The target is the addiction module toxin RelE from Actinomycetes: MRTGPSSDDAHEVVYFRRHSDDDPQQISPGRAFLRDVCPLKVRSTMRSVLAAVAAAPPKRFAGGGYWEAMKGDMASWYEVRVDGPRRHHYRLFCLLDYAAEGVEKPLLVVVTGLDKPFRTVLSDGDYQAVRDLGEEYRKRNPRSTQ

The starting design is a 68-residue minibinder: MEEFKEFVKLMTPEEKRKHVKNRMDIIIEYLEAAGGNPSAYTEDFWRAIESLVDSIKYLLDSLKEDAQ

Predicted starting complex, target first:
Amino acid sequence: MRTGPSSDDAHEVVYFRRHSDDDPQQISPGRAFLRDVCPLKVRSTMRSVLAAVAAAPPKRFAGGGYWEAMKGDMASWYEVRVDGPRRHHYRLFCLLDYAAEGVEKPLLVVVTGLDKPFRTVLSDGDYQAVRDLGEEYRKRNPRSTQ
Amino acid sequence: MEEFKEFVKLMTPEEKRKHVKNRMDIIIEYLEAAGGNPSAYTEDFWRAIESLVDSIKYLLDSLKEDAQ
């Protein structure tokens, strides 16, 4: 019996899209962040990092600065980390999904993004909001992506 | 650029070649989207293109070093 996709396989990059039961506009928070918040230089860097780590596969690249495994309450999350103009940090929050129905490859799921000024930290509430979106993603299978 | 150099250290030569192609594809995408629209060619646009080109140059230098 096939056990499903492996963490050693190349991953497919997908973007979480909120289900209509949770959001009538069905926003894709990661796509909106890249489109509306990120300067073009940051956006291209984010996209390039995602492409590279998805192919590699993702767990091998952790620790290089651009792609990091998160810890503590964010264990199992990954973060794309890019600095941009005007002393801002840009972050994409991602999950690795090996249990999605109807796909051949493991998924690198871009859930949402946030930016913050240098020398500041995201609040516990910011991280909780990220985790809440992750739970929206996981509670449906087939997954809600765009 | 220091984060990019650390990132490249994690790559095999084949991964570096694929990454060159990925950055070239993004450059082409940005240029095609701008097309004949003069207002699309902002300072931010060219800064992004220059960053992509610089990254490609670094990857190619790294590949040359790998071949030695």
């Amino acid at each position: 019996m096939r056990t499903g996709p492996s963490s050693d396989d190349a991953h497919e990059v997908v973007y979480f899209r909120r289900h209509s039961d949770d959001d009538p506009q069905q926003i894709s928070p990661g796509r909106a962040f890249l489109r509306d918040v990120c300067p073009l230089k940051v956006r291209s860097t984010m996209r390039s990092v995602l492409a590279a780590v998805a192919a590699a596969p993702p767990k091998r690249f952790a620790g290089g600065g651009y792609w990091e495994a998160m810890k503590g309450d964010m264990a199992s999350w990954y973060e794309v980390r890019v600095d941009g103009p005007r002393r801002h940090h840009y972050r994409l929050f991602c999950l690795l999904d090996y249990a999605a129905e109807g796909v051949e490859k493991p998924l690198l799921v871009v859930v949402t993004g946030l930016d913050k000024p240098f020398r500041t930290v995201l609040s516990d509430g910011d991280y909780q909001a990220v985790r809440d979106l992750g739970e929206e993603y996981r509670k449906r299978n087939p997954r809600s992506t765009q | 650029m220091e984060e990019f150099k650390e990132f490249v250290k994690l790559m095999t030569p084949e991964e570096k070649r694929k990454h060159v192609k990925n950055r070239m594809d993004i450059i082409i995408e940005y240029l095609e989207a701008a097309g004949g629209n003069p207002s699309a060619y902002t300072e931010d646009f060219w800064r992004a293109i220059e960053s992509l080109v610089d990254s490609i140059k670094y990857l190619l230098d790294s590949l040359k070093e790998d071949a030695q």

The site centers on a target helix that runs from L40 and K41, past the polar S44, R47 and S48, to V49, A52 and V53. Those last three form a hydrophobic patch with F61 and Y66, near the glycines G64 and G65. The binder lays its first helix over the patch, its second along the polar stretch, and its third beside L40.

All structures and binding effects described here are inferred by computation, not observed in an experiment. Each candidate is built from the best design so far, the incumbent, and judged against it.

The first candidate makes the substitution E6K in helix 1, where the glutamate only grazes the target's G64. It comes out ahead in the prediction and becomes the incumbent. The lysine touches G64 just as lightly, so the contacts do not explain the gain.

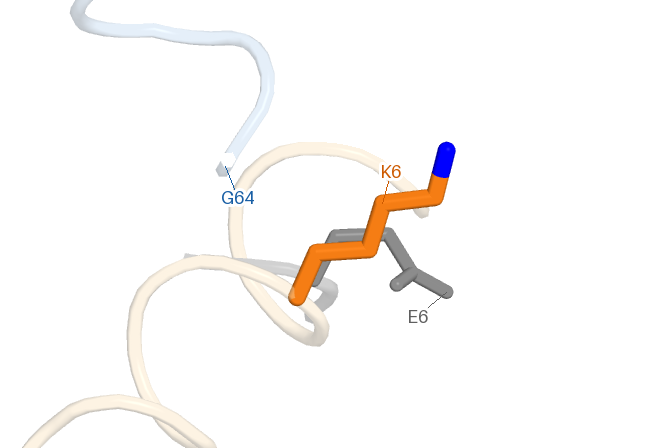
E6K beside the target's G64, with the old side chain in gray, the new one in orange and target residues in blue. These views use one predicted model apiece and draw its polar contacts as dashes; the discussion ignores those that don't recur across predictions.

A48V enlarges a helix 3 alanine that rests against the target's L40 and K41. The prediction puts it far behind. No reliable bound arrangement emerges, perhaps because a branched side chain needs more room than this spot offers.

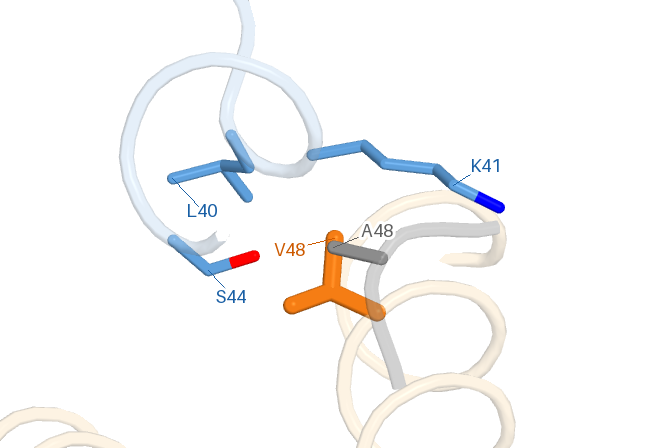
A48V with the target's L40, K41 and S44.

In helix 2, I26E replaces an isoleucine lying against the target's R47. This candidate falls far behind, and its placement on the target is uncertain. Although glutamate could pair with arginine, the position probably needs nonpolar contact with the arginine's carbon stem.

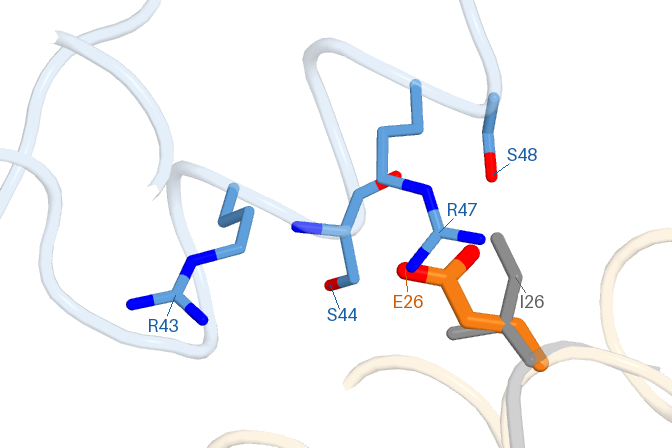
I26E, overlaid on the earlier design's pose, with the target's R43, S44, R47 and S48.

F45Y adds a hydroxyl to a helix 3 ring that touches the target's L40. The two designs come out about level, and the incumbent stays. Tyrosine keeps the contact and the binder's D44 settles against the target's P39 and L40, with no evident benefit.

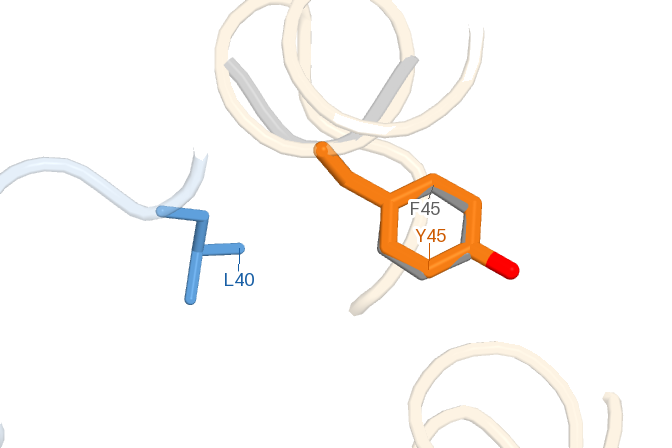
F45Y beside the target's L40.

F7M changes the helix 1 residue that sits among the target's V49, A52, V53, F61 and Y66. It comes out behind in the prediction. Methionine misses V49 and V53, and the binder's M11 loses touch with F61. A flexible chain seems to fill this patch less completely than a broad ring.

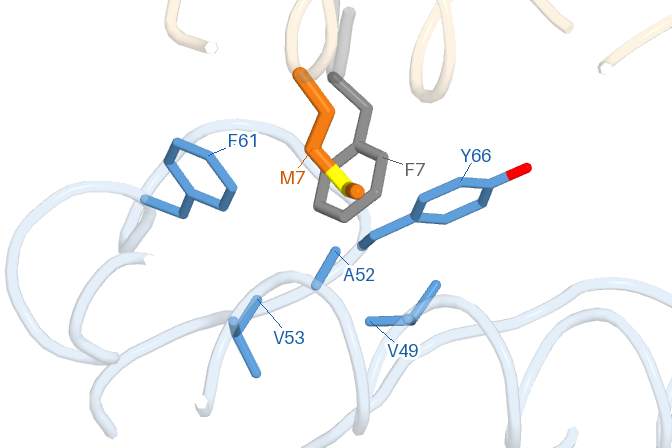
F7M among the target's V49, A52, V53, F61 and Y66.

E3K reverses the charge of a helix 1 glutamate that leans on the target's Y66, close to its acidic D83. This one moves ahead and is kept. Lysine holds on to Y66, adds G65 and forms a salt bridge with D83. Turning repulsion into attraction is the likely reason.

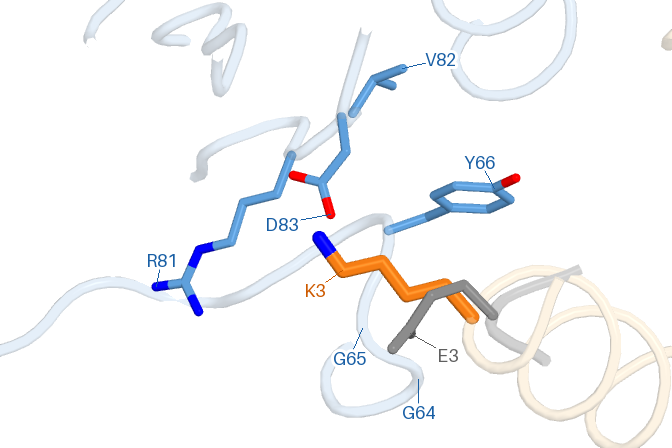
E3K with the target's G65, Y66, R81, D83 and their neighbors.

Next door, F4L swaps out a phenylalanine that also touches the target's Y66. The prediction places it ahead, so L4 joins K3 and K6 in the incumbent. Leucine meets the same tyrosine, and the contacts offer no clear reason for the preference.

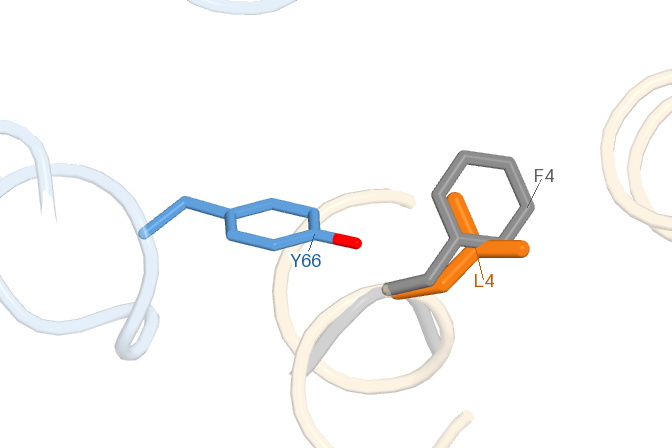
F4L beside the target's Y66.

One candidate combines N22Q and D44W. In helix 2, N22 hydrogen-bonds to the target's S48; in helix 3, D44 nestles against the target's P39 and L40 and bonds to the L40 backbone. The pair lands far behind. Both bonds disappear as glutamine moves to the target's A51 and tryptophan to its P85, and the binder's Y30 also loses its bond to the L40 backbone. The larger side chains may displace the binder, but neither can be blamed separately.

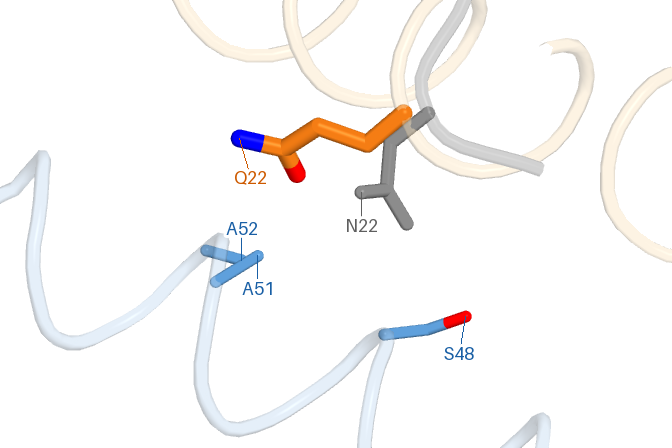
N22Q with the target's S48, A51 and A52.

K3V replaces the lysine that touches the target's G65 and Y66, pairs with D83 and now also bonds to the R81 backbone. It comes out far behind, with no dependable model of the complex. Valine cannot make those polar contacts. Since glutamate still allowed a defined interface, valine's short, branched shape may hurt as well.

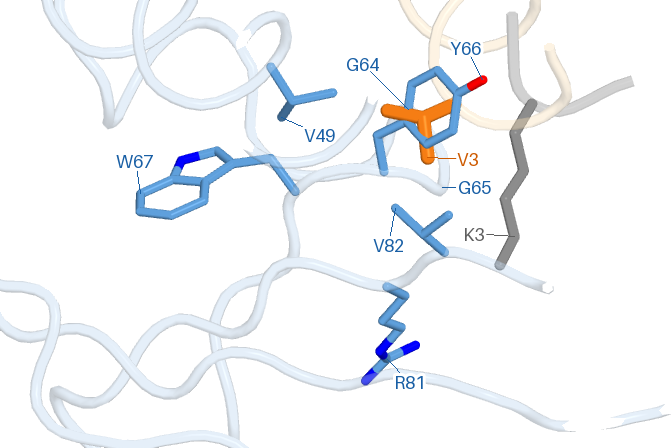
K3V, overlaid on the earlier design's pose, with target residues including G65, Y66 and R81.

R47D changes the binder's own R47, a helix 3 arginine near the target's similarly charged R86. The prediction is essentially a tie, and the incumbent is unchanged. Aspartate only brushes the target's K41, suggesting that charge matters little here.

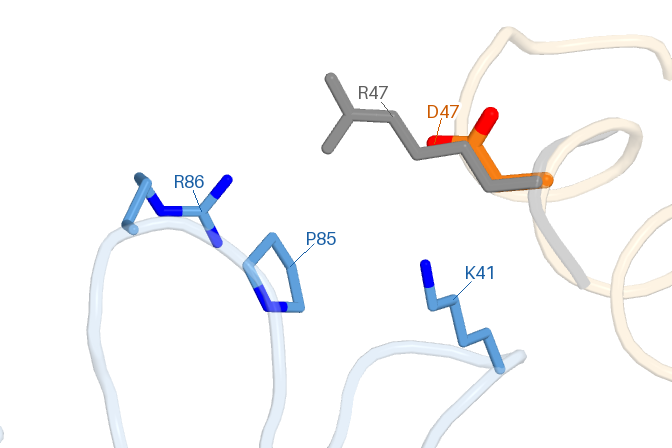
The binder's R47D with the target's K41, P85 and R86.

Y30M replaces a helix 2 tyrosine that lies against the target's L40 and S44 and hydrogen-bonds to their backbone. The candidate trails by a wide margin. Methionine finds no lasting contact with the target, presumably because it supplies neither the ring surface nor the hydroxyl.

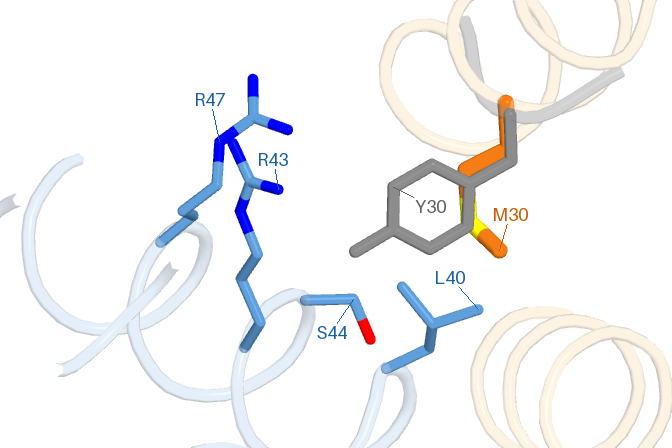
Y30M with the target's L40, R43, S44 and R47.

E29Q neutralizes a helix 2 glutamate that forms a salt bridge with the target's R47. It ends up behind in the prediction. Glutamine still hydrogen-bonds to the arginine, so the charge itself appears to count.

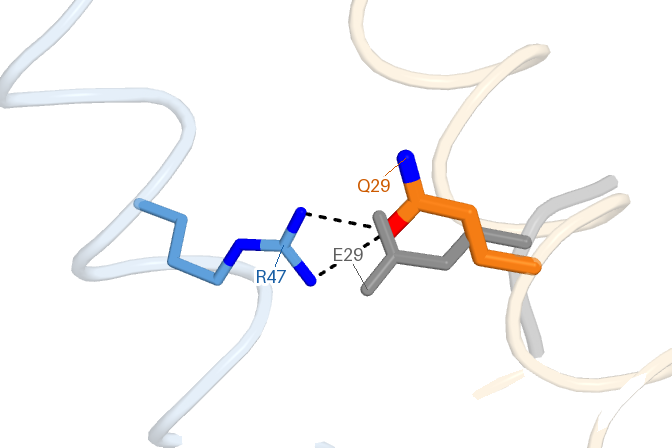
E29Q beside the target's R47.

F7M returns, now alongside K3 and L4, with the phenylalanine still covering the target's hydrophobic patch. It comes out behind here too. Methionine again misses V49 and V53, and the binder's K3 loses its salt bridge with D83. The ring may help hold helix 1 in position.

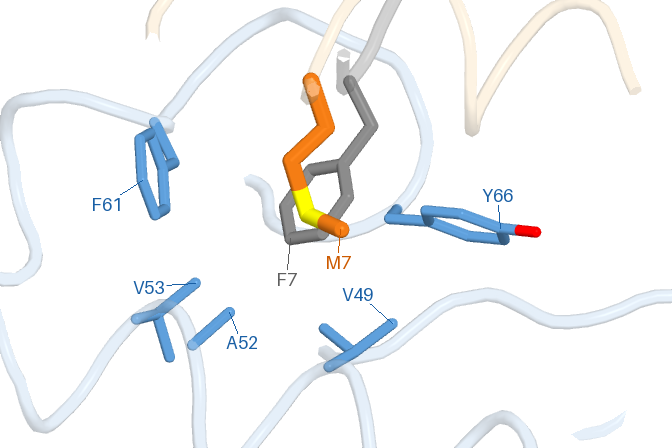
F7M with the target's V49, A52, V53, F61 and Y66.

A48V is also tried on this incumbent, where the alanine still meets the target's L40 and K41. The candidate drops far behind. Valine keeps both contacts this time, but others rearrange: the binder's N22 and R23 let go of S48, while its E15 and H19 pick up A56 and A52. Extra bulk here plausibly shifts the whole binder.

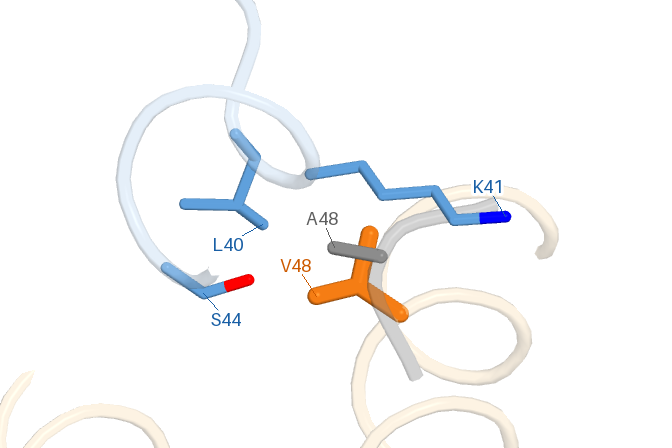
A48V beside the target's L40, K41 and S44.

L10A trims a helix 1 leucine that touches the target's F61 and bonds to R60 through its own backbone. The prediction puts it behind. Both interactions survive, so the cost probably lies in alanine covering less of the F61 ring.

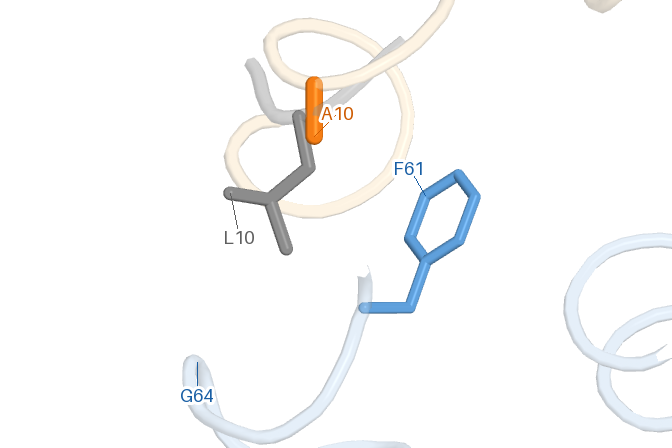
L10A with the target's F61 and G64.

In helix 3, L52T replaces a leucine resting on the target's S44. It comes out behind the incumbent. Threonine scarcely reaches the serine, and the binder's D44 slips off the target's P39. The new side chain seems too short to put its hydroxyl to use.

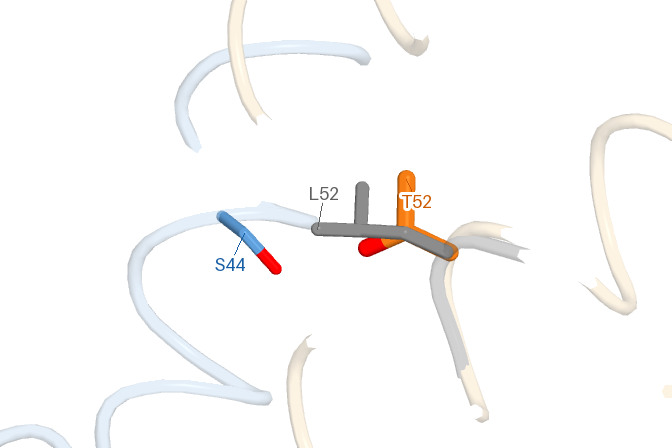
L52T beside the target's S44.

Another candidate pairs R47D with L52N, changing the arginine near the target's R86 and the leucine on its S44. It comes out ahead in the prediction, and both substitutions are kept. D47 again just skims K41, while N52 hydrogen-bonds to S44. Elsewhere, the binder's F7 gains a backbone-to-backbone bond with G64, and K3 trades its bond to R81 for a packing contact. Because R47D alone was a tie, L52N probably drives the gain, its amide reaching a hydroxyl that leucine only covered and threonine hardly met.

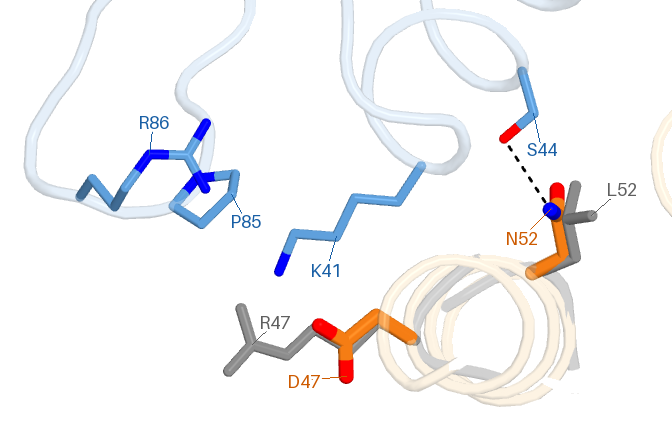
R47D and L52N with the target's K41, S44, P85 and R86.

The best design overall carries E3K, F4L, E6K, R47D and L52N, and it finishes far ahead of the start, with a confidently predicted interface: MEKLKKFVKLMTPEEKRKHVKNRMDIIIEYLEAAGGNPSAYTEDFWDAIESNVDSIKYLLDSLKEDAQ

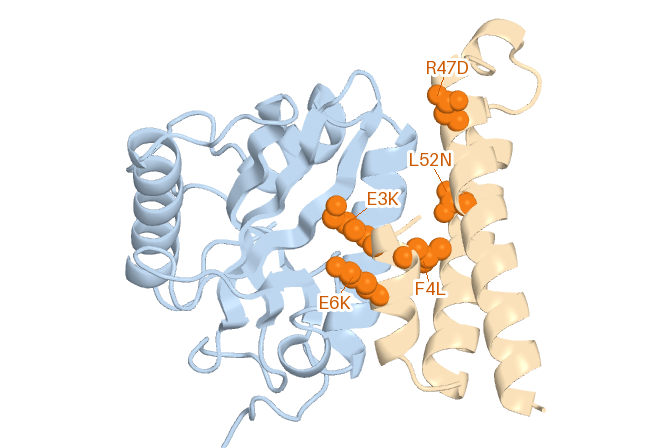
The final complex, with the target in pale blue, the binder in pale orange and the side chains that differ from the start as orange spheres.

At the target's hydrophobic patch, the predictions favor an aromatic ring at binder position 7, flanked by leucines at 4 and 10. They favor charges that complement the target's: lysine at 3 for D83, and glutamate at 29 for R47, with a nonpolar residue at 26 against that same arginine. Lysine is also preferred to glutamate at 6, for unclear reasons.

Along the target helix, they favor hydrogen bonds from side chains of suitable length, notably tyrosine at binder position 30 for the L40 backbone and asparagine at 52 for S44. The binder's N22 and D44 look worth keeping too, though they were only changed together. Its positions 45 and 47 tolerate the substitutions tried, while 48 is best left as alanine. The largest predicted losses come from crowding position 48, enlarging 22 and 44 together, putting an acid at 26 or valine at 3, and giving up the tyrosine at 30.